The binder covers a largely helical surface of an actinomycete glyoxalase: a hydrophobic patch, a run of charged side chains beside it, and an adjoining acidic loop. It is an antibody Fv, with heavy chain (HC) and light chain (LC) each numbered sequentially. Residues without a chain label belong to the target. Every structure and every effect on binding here is computed, not measured.

Target: MSTTRLRQITHSAATTFSSSTDLTGALIRAAIAHGEHEKRIGAEDPNWPHWYAAYMVAEQAGTELPV

Starting design: VH: EVQLVESGGGLVQPGGSLRLSCAASGFTFSNNDMNWVRQAPGKGLEWVGEIETEAFSYTTHYAESVKGRFTISRDDSKNSLYLQMNSLKTEDTAVYYCARLRPPLFGPRGLYLKHAPWGQGTTVTVSS VL: DIVMTQTPLSLSVTPGQPASISCKSSQSVDLEGELDLLNWVLQKPGQSPQRLIYEASKRSSGVPDRFSGSGSGTDFTLKISRVEAEDVGVYYCMQVLSNITFGQGTKLEIK

Co-folded model of the target and the binder:
């Protein structure tokens, strides 16, 4: 019985959403923040899907948000 | 530089027709809903209508005061917006502006938030 | 259509004094409670309109920090902390949630 696999599973926290409403709110907040990021840098960011995802993960984890 | 330049205004008799054009540059025209807004002499701003992007099947929306008489169209290959005005009335006398008023909600939106262009306007006078 | 009601319609201000303009909508202009789709637009004499504030409270590029927007849902306010001569013109609120509608405009003049 491998306890190493169980520890790896418990250390790998997934980002989850309780409803479509919860996910929609998180997407809108990420989009708002990303718009301000692009406004600050003065350039289109085609990597917006990854940026949104990083923002949403950090927001749920309570860690430093992307800027 | 983001620019919108309207043209096609002029003097026309009641019941006549006129077509306005708007040439866009400095942004991805095809990603943006586009609007016509007018301002009668000494009056406030009045929305005329909007045309959506190809992703939303170029759907159009109109103010009740112009519905059935005005038609908005666009040509994304030419970065151009059009307003066909038929059955013109004296109350249609105004400066007509082309504008990007509704930025995308998702995706690369920050440049559209940074720049909120209105054109210089083109004057339509409907008079006998 | 969402009706936008501005008060006052005319405002005469001594330079250096604050100004405040109210905008009320007939129904909420928020998206999912996360985003208020409310803009403030200024038209200076003889010029095309220019956006001052987007998303209720965010300043457009080049707009001085003496301009601030606040509010949510149906009640919005534009404040100018210290009016300057260059601020004269007509101020409009407008909503961009649905078919776009403008307030009647507030004419700002210097006393």
């Amino acid at each position: 019985m491998s306890t190493t696999r169980l520890r790896q599973i418990t250390h790998s926290a997934a980002t989850t959403f309780s409803s479509s409403t919860d996910l929609t709110g998180a997407l809108i907040r990420a989009a708002i923040a990303h718009g301000e990021h692009e406004k600050r840098i003065g350039a289109e960011d085609p990597n917006w899907p990854h940026w949104y995802a990083a923002y949403m993960v950090a927001e749920q984890a309570g860690t430093e948000l992307p800027v | 530089e983001v620019q919108l330049v309207e043209s096609g205004g002029g003097l026309v008799q009641p019941g006549g027709s006129l077509r306005l054009s708007c040439a866009a540059s400095g942004f991805t025209f095809s990603n943006n809903d586009m609007n016509w807004v007018r301002q009668a002499p000494g009056k406030g701003l009045e929305w005329v209508g909007e045309i959506e992007t190809e992703a939303f099947s170029y759907t159009t929306h109109y103010a009740e005061s112009v519905k059935g008489r005005f038609t908005i169209s666009r040509d994304d290959s030419k970065n151009s917006l059009y307003l066909q005005m038929n059955s013109l009335k004296t109350e249609d006398t105004a400066v007509y502006y082309c504008a990007r008023l509704r930025p995308p909600l998702f995706g690369p939106r920050g440049l559209y938030l940074k720049h909120a262009p209105w054109g210089q306007g083109t004057t339509v006078t409907v008079s006998s | 259509d969402i009706v936008m009601t501005q008060t006052p319609l005319s405002l005469s201000v001594t330079p250096g004094q604050p100004a405040s303009i109210s905008c009320k909508s007939s129904q909420s202009v928020d998206l999912e409670g996360e985003l208020d789709l409310l803009n403030w637009v200024l038209q200076k004499p003889g010029q095309s309109p220019q956006r001052l504030i987007y998303e209720a409270s965010k300043r457009s590029s080049g707009v001085p920090d003496r301009f601030s927007g606040s509010g949510s849902g149906t009640d919005f306010t534009l404040k100018i902390s210290r009016v300057e001569a260059e601020d004269v013109g007509v101020y409009y609120c407008m909503q961009v949630l649905s078919n776009i509608t403008f307030g009647q405009g507030t004419k700002l003049e210097i006393k």

At the start, CDR-H3 reaches from the hydrophobic patch (Leu27, Ile28, Ala31, Tyr52) past Gly35 and Glu38 to Glu44 in the loop. CDR-L1 lies over Ile28 and Ile32, and the CDR-L2 region meets Glu36 and Lys39. Each mutant is made from the template, the best design so far.

HC Gly107Asp/Arg109Tyr is predicted to destabilize the complex strongly. In the template, these CDR-H3 residues make backbone hydrogen bonds to Tyr52 and Glu38 respectively, and the arginine rests against Gly35. The mutant cannot be placed reliably on the target, so its contacts are unknown, and the two changes cannot be told apart.

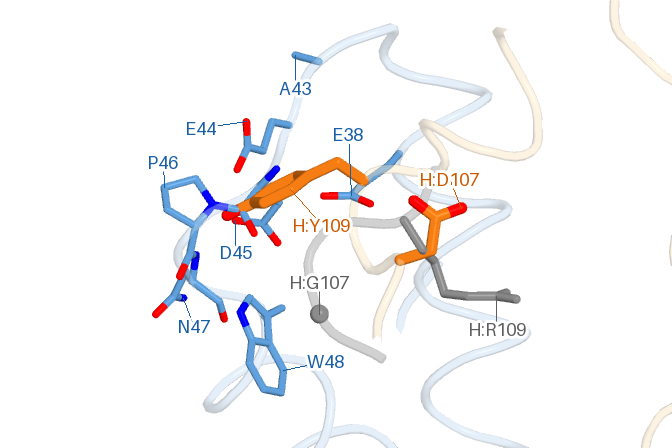
HC Gly107Asp/Arg109Tyr laid onto the template's pose near Glu38, Glu44 and Trp48, with old side chains gray, new ones orange and target residues blue. Each close-up shows one of several predicted models, with close polar atoms joined by dashes; the text goes by what most predictions agree on, which may be fewer bonds.

HC Phe106Glu is predicted to destabilize the complex. The CDR-H3 phenylalanine sits among Leu27, Ile28, Ala31 and Tyr52, while the glutamate mutant has no dependable binding geometry. A likely reason is that a carboxylate is costly to bury and cannot replace the ring's nonpolar surface.

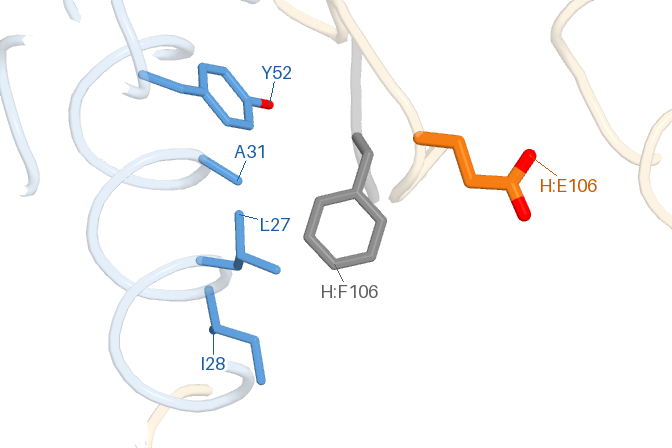
HC Phe106Glu with Leu27, Ile28, Ala31 and Tyr52.

The pair HC Leu113Tyr/LC Ile100Pro is predicted to stabilize the complex and becomes the template. In CDR-H3, the leucine's contact with Gly35 gives way to tyrosine against Lys39, whose long aliphatic stem may suit an aromatic ring. HC Gly110 moves its backbone hydrogen bond from Glu38 to Glu44. LC position 100, in CDR-L3, has no lasting target contact before or after, though an indirect contribution remains possible.

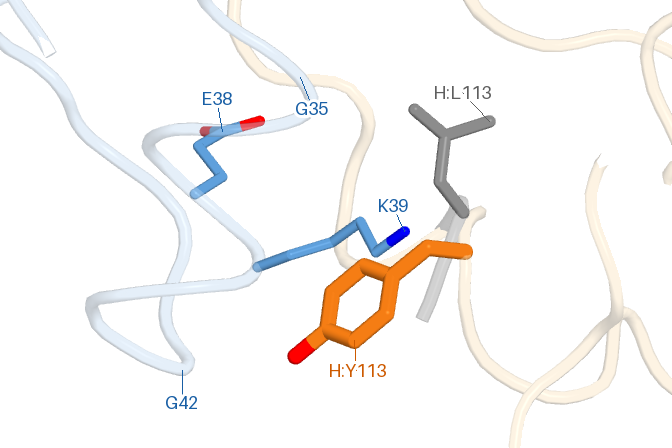
HC Leu113Tyr beside Gly35, Glu38 and Lys39.

With HC Gly110Asn/Tyr113Gln, the prediction is a less stable complex. The asparagine lies against Glu38, Ala43 and Glu44, and its backbone bonds to Glu38 in place of Glu44. The glutamine hydrogen-bonds to the Gly35 backbone but leaves Lys39, and LC Lys58 loses its salt bridge to Glu36. The new polar contacts may not repay those losses.

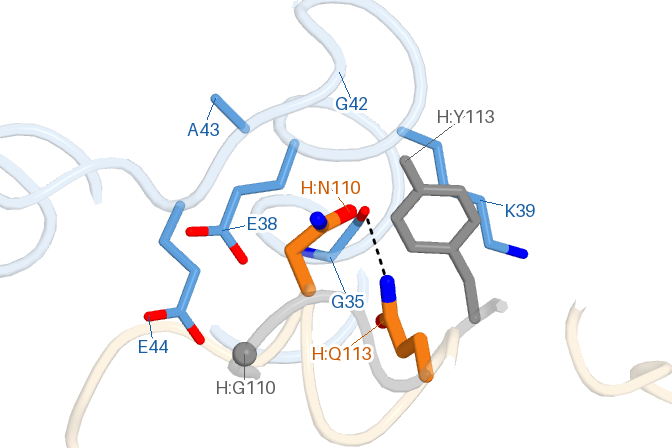
HC Gly110Asn/Tyr113Gln among Gly35, Glu38, Lys39 and Glu44.

HC Gly110Tyr on its own is predicted to stabilize the complex, and it is carried forward. Where glycine offers only a backbone bond to Glu44, tyrosine bonds through its backbone to Glu38 and spreads over Glu38, Lys39, Gly42, Ala43 and Glu44. The ring probably fills open space where the target helix runs into the loop. Nearby, HC Tyr113 gains contact with Gly35.

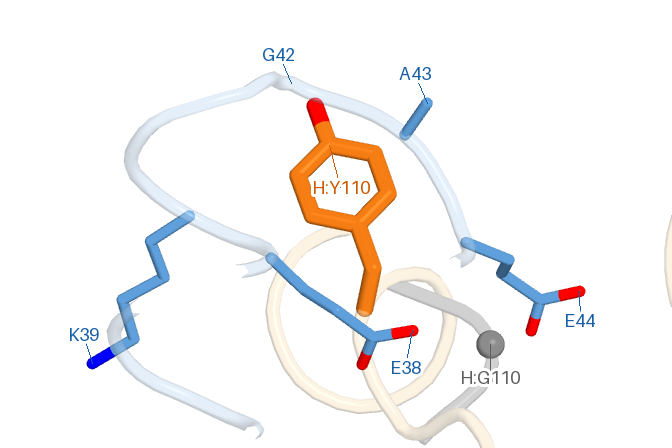
HC Gly110Tyr with Glu38, Lys39, Gly42, Ala43 and Glu44.

HC Tyr110Val/LC Tyr54Ile is predicted to destabilize the complex. Valine keeps the backbone bond to Glu38 but no longer reaches Gly42 or Ala43. In the LC framework, isoleucine lacks the hydroxyl of tyrosine, and the hydrogen bond to Lys39 disappears. Either loss could be responsible.

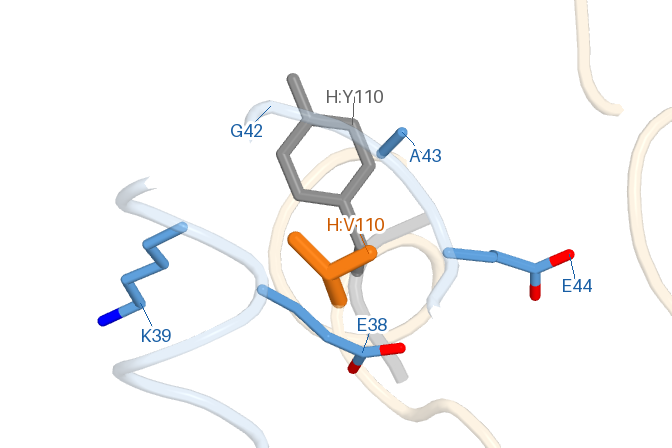
HC Tyr110Val near Glu38, Gly42, Ala43 and Glu44.

For HC Gly107Met, a large destabilization is predicted. Methionine finds Trp48, but the backbone hydrogen bond to Tyr52 is gone, and neighboring HC Phe106 also loses Tyr52. This suggests that a side chain here prevents the close approach that glycine allows.

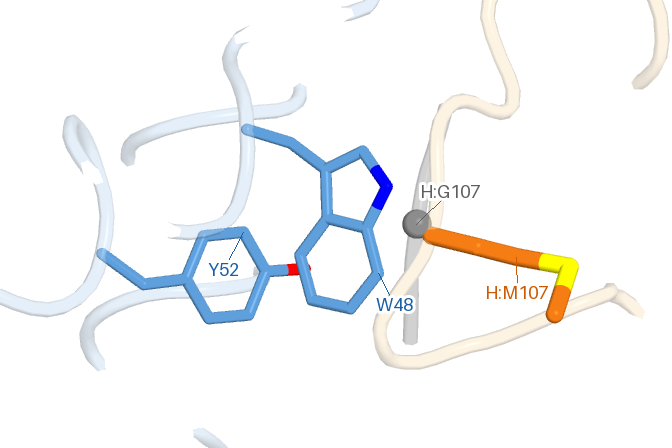
HC Gly107Met beside Trp48 and Tyr52.

HC Arg109Lys is predicted to stabilize the complex and enters the template. Lysine keeps the positive charge and the backbone bond to Glu38, while giving up the contact with Gly35. The salt bridge from LC Lys58 to Glu36 also goes. These contacts do not explain the gain.

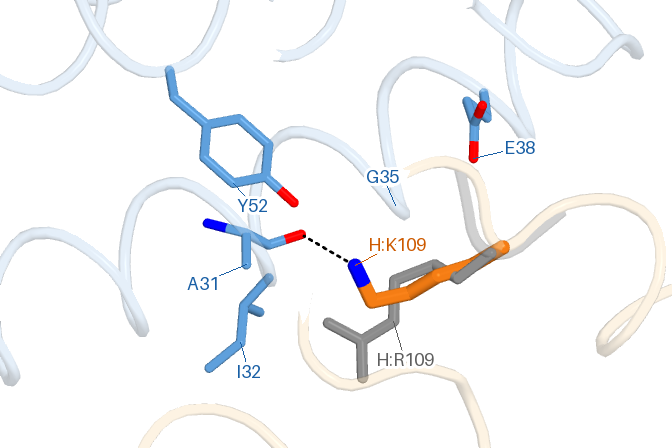
HC Arg109Lys with Ala31, Gly35 and Glu38.

Together, HC Gly107Met/LC Leu35Val are predicted to destabilize the complex sharply. The CDR-L1 valine still meets Ile32, as leucine does. Methionine only grazes Tyr52, and again both the backbone bond and the HC Phe106 contact with that residue vanish. Given its effect alone, the methionine is the probable cause, and a new salt bridge from LC Glu34 to Arg29 does not offset it.

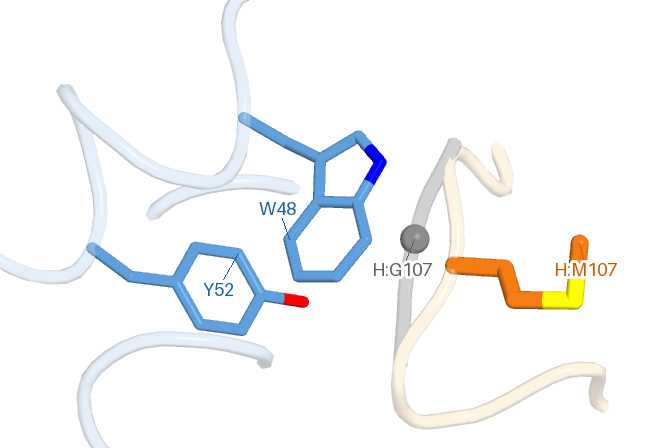
HC Gly107Met in the double mutant, with Trp48 and Tyr52.

HC Tyr110Val/LC Glu32Met gives a much less stable predicted complex. Valine holds the backbone bond to Glu38 but loses Gly42. In CDR-L1, methionine keeps the glutamate's contact with Ile28 and adds Thr24, while elsewhere LC Glu55 loses a salt bridge to Lys39. Both mutants carrying HC Val110 fare poorly, consistent with a need for the ring's reach, but neither isolates it.

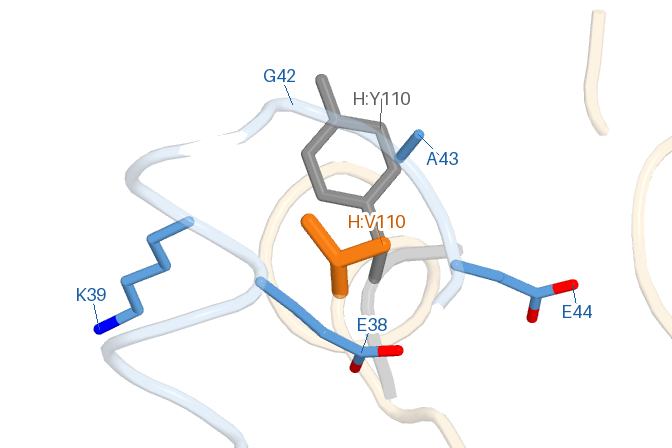
HC Tyr110Val with Glu38, Lys39, Gly42 and Glu44.

HC Gly107Trp is predicted to destabilize the complex severely. The indole lies against Trp48, at the cost of the glycine's backbone bond to Tyr52 and the packing of HC Phe106 on that tyrosine. HC Leu105 picks up a backbone bond to Tyr52 without rescuing the mutant. Aromatic bulk seems to fit here no better than methionine.

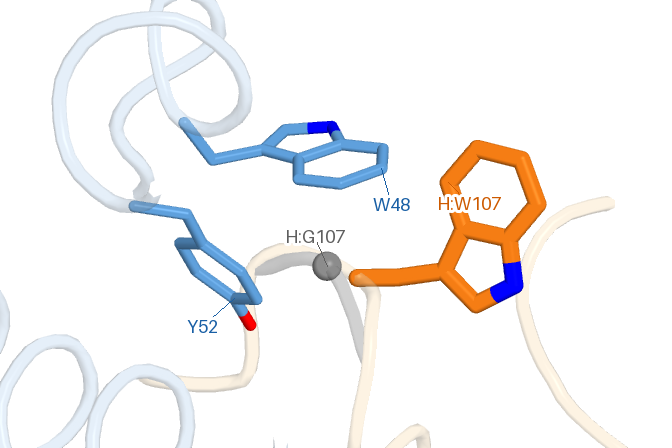
HC Gly107Trp next to Trp48 and Tyr52.

LC Glu32Asp leaves predicted stability essentially unchanged, and the template keeps its glutamate. The shorter acid retains both the charge and the contact with Ile28, so exact length appears to matter little at this CDR-L1 position.

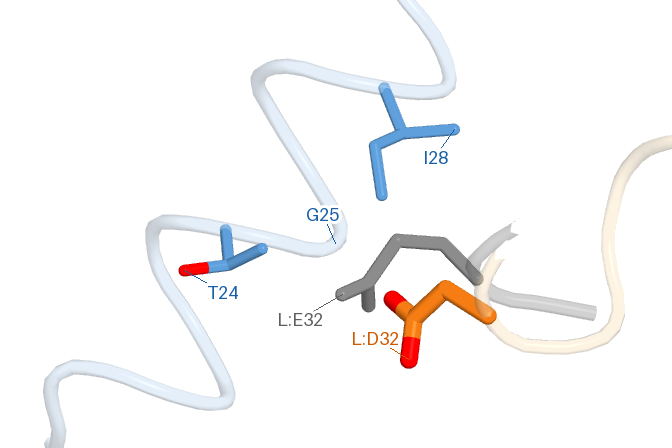
LC Glu32Asp near Thr24, Gly25 and Ile28, with the template laid onto the mutant's pose.

A strong destabilization is predicted for HC Pro108His/Leu111Lys. In the template's CDR-H3, proline rests on Glu44 and Trp48, and leucine on Glu44. Lysine might seem a natural partner for that acid, but the mutant's position is too uncertain to show any pairing or to reveal which change does the harm.

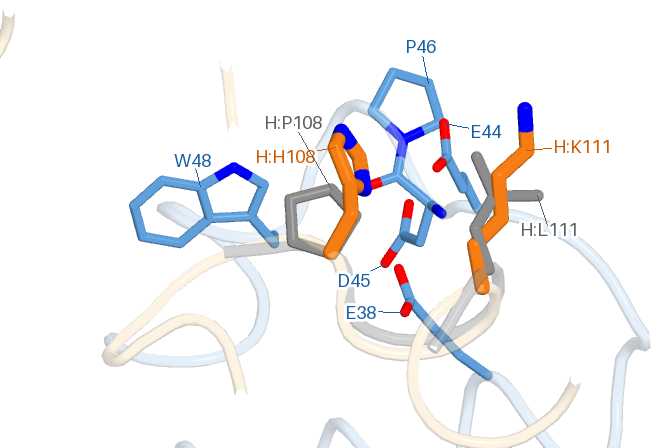
HC Pro108His/Leu111Lys with Glu44, Asp45 and Trp48.

HC Pro108Lys alone is predicted to destabilize the complex greatly. Lysine leaves Trp48 and runs along Glu44, Asp45 and Pro46 without forming a salt bridge to either acid. LC Glu55 also loses its bridge to Lys39. Proline restricts the backbone and may help shape CDR-H3, a role that a flexible, charged residue is unlikely to fill.

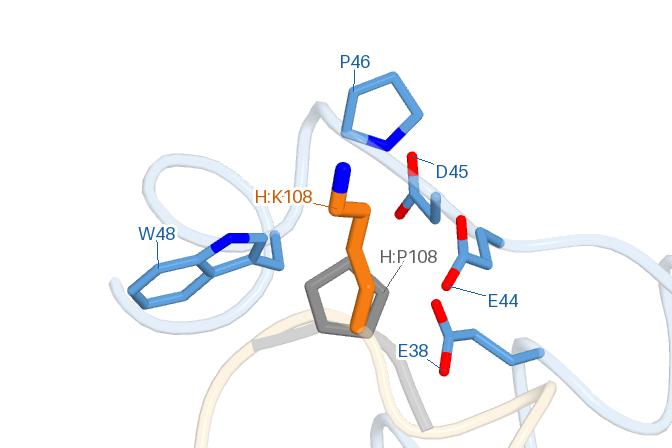
HC Pro108Lys beside Glu44, Asp45, Pro46 and Trp48.

With HC Pro108Tyr/LC Glu55Asp, the complex is predicted to be far less stable. Tyrosine keeps Glu44 and Trp48 and adds Asp45 and Pro46, so wider contact is evidently not enough. The shorter CDR-L2 aspartate falls out of touch with the target, escaping the like charge of Glu36 but forfeiting the salt bridge to Lys39. Losing the proline, the bridge or both may account for the result.

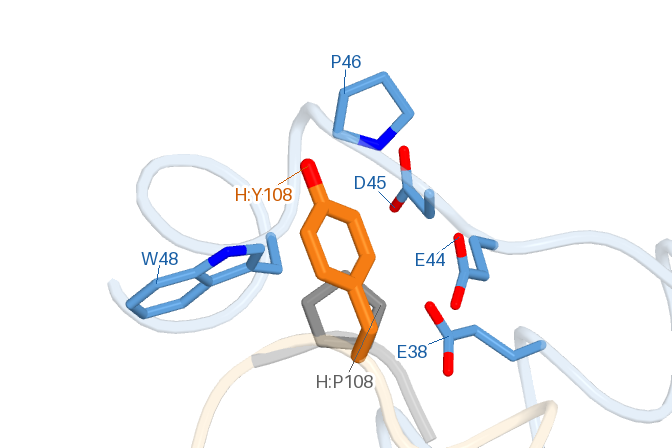
HC Pro108Tyr among Glu44, Asp45, Pro46 and Trp48.

HC Leu105Trp/Pro108Met is predicted to be about neutral and is not retained. The CDR-H3 tryptophan only brushes Ala31, much as leucine does. Methionine contacts Glu44, Asp45 and Pro46 and leaves Trp48, just as lysine does, so neither the proline nor its Trp48 contact is indispensable. A slender, uncharged side chain may be tolerated, or the tryptophan may compensate; the contacts do not settle it.

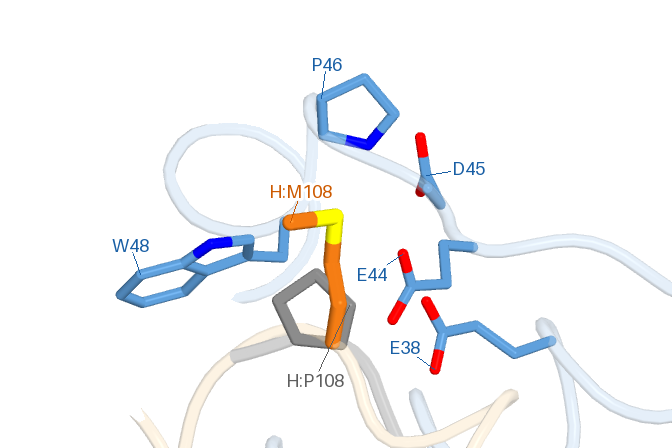
HC Pro108Met near Glu44, Asp45, Pro46 and Trp48.

HC Lys109Met/Tyr113Asp is predicted to destabilize the complex by a wide margin. Methionine preserves the backbone bond to Glu38 and touches Gly35. Aspartate leaves Gly35 and forms a salt bridge to Lys39, while LC Glu55 loses its own. One bridge thus replaces another as a ring is lost and CDR-H3 grows more negative, plausibly a poor trade beside Glu36 and Glu38.

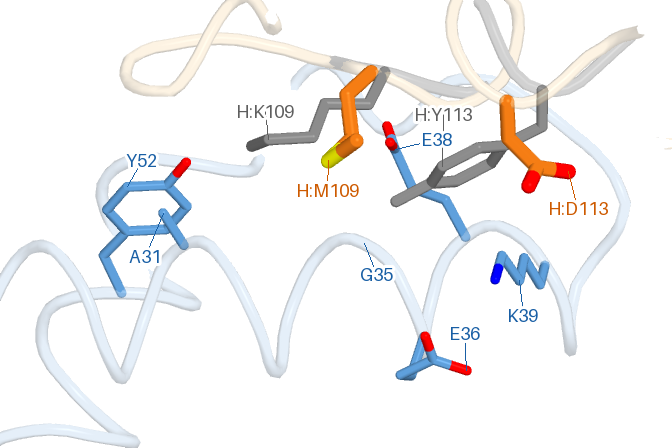
HC Lys109Met/Tyr113Asp with Gly35, Glu36, Glu38 and Lys39.

HC Lys109Glu/Tyr110Phe is predicted to destabilize the complex. Both backbone bonds to Glu38 survive, and phenylalanine covers the tyrosine's footprint plus Lys39, although HC Tyr113 loses Gly35. Repulsion between the new glutamate and Glu38 is a reasonable explanation, but the missing hydroxyl may also contribute.

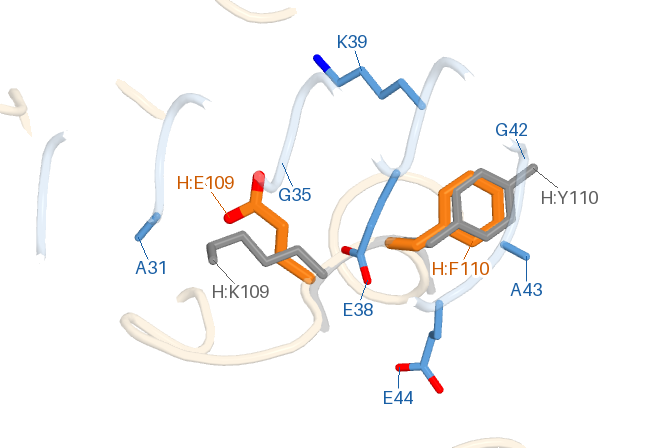
HC Lys109Glu/Tyr110Phe beside Gly35, Glu38, Lys39 and Glu44.

The best design overall carries HC Arg109Lys/Gly110Tyr/Leu113Tyr and LC Ile100Pro. Together these changes are predicted to stabilize the complex greatly relative to the start, with moderate confidence in the modelled interface.

Final design: VH: EVQLVESGGGLVQPGGSLRLSCAASGFTFSNNDMNWVRQAPGKGLEWVGEIETEAFSYTTHYAESVKGRFTISRDDSKNSLYLQMNSLKTEDTAVYYCARLRPPLFGPKYLYYKHAPWGQGTTVTVSS VL: DIVMTQTPLSLSVTPGQPASISCKSSQSVDLEGELDLLNWVLQKPGQSPQRLIYEASKRSSGVPDRFSGSGSGTDFTLKISRVEAEDVGVYYCMQVLSNPTFGQGTKLEIK

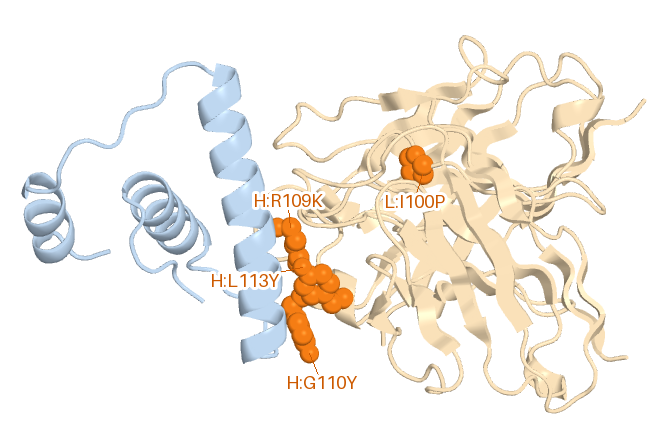
The whole final complex, with the target pale blue, the binder pale orange and side chains that differ from the start as orange spheres.

The predictions favor a CDR-H3 that combines aromatic packing with close backbone contact. HC Phe106 covers the hydrophobic patch of Leu27, Ile28, Ala31, Trp48 and Tyr52, and HC Gly107 bonds to Tyr52 through its backbone. HC Tyr110 spans the junction of helix and loop, and both it and HC Lys109, preferred over arginine, make backbone bonds to Glu38. HC Tyr113 covers Gly35 and Lys39, though its benefit is seen only together with LC Pro100. Proline is the safest choice at HC 108, with methionine tolerated alongside HC Trp105. The LC completes the interface with leucines on Ile28 and Ile32, and with LC Tyr54 and LC Glu55 at Lys39.

The predictions argue against an acid at HC 106, bulk at HC 107 and lysine at HC 108. Less firmly, because the evidence comes from paired changes, they disfavor aromatic rings at HC 108, valine at HC 110, and acids at HC 109 or HC 113. An added contact or salt bridge is not expected to help if it costs the packing and backbone bonds already in place.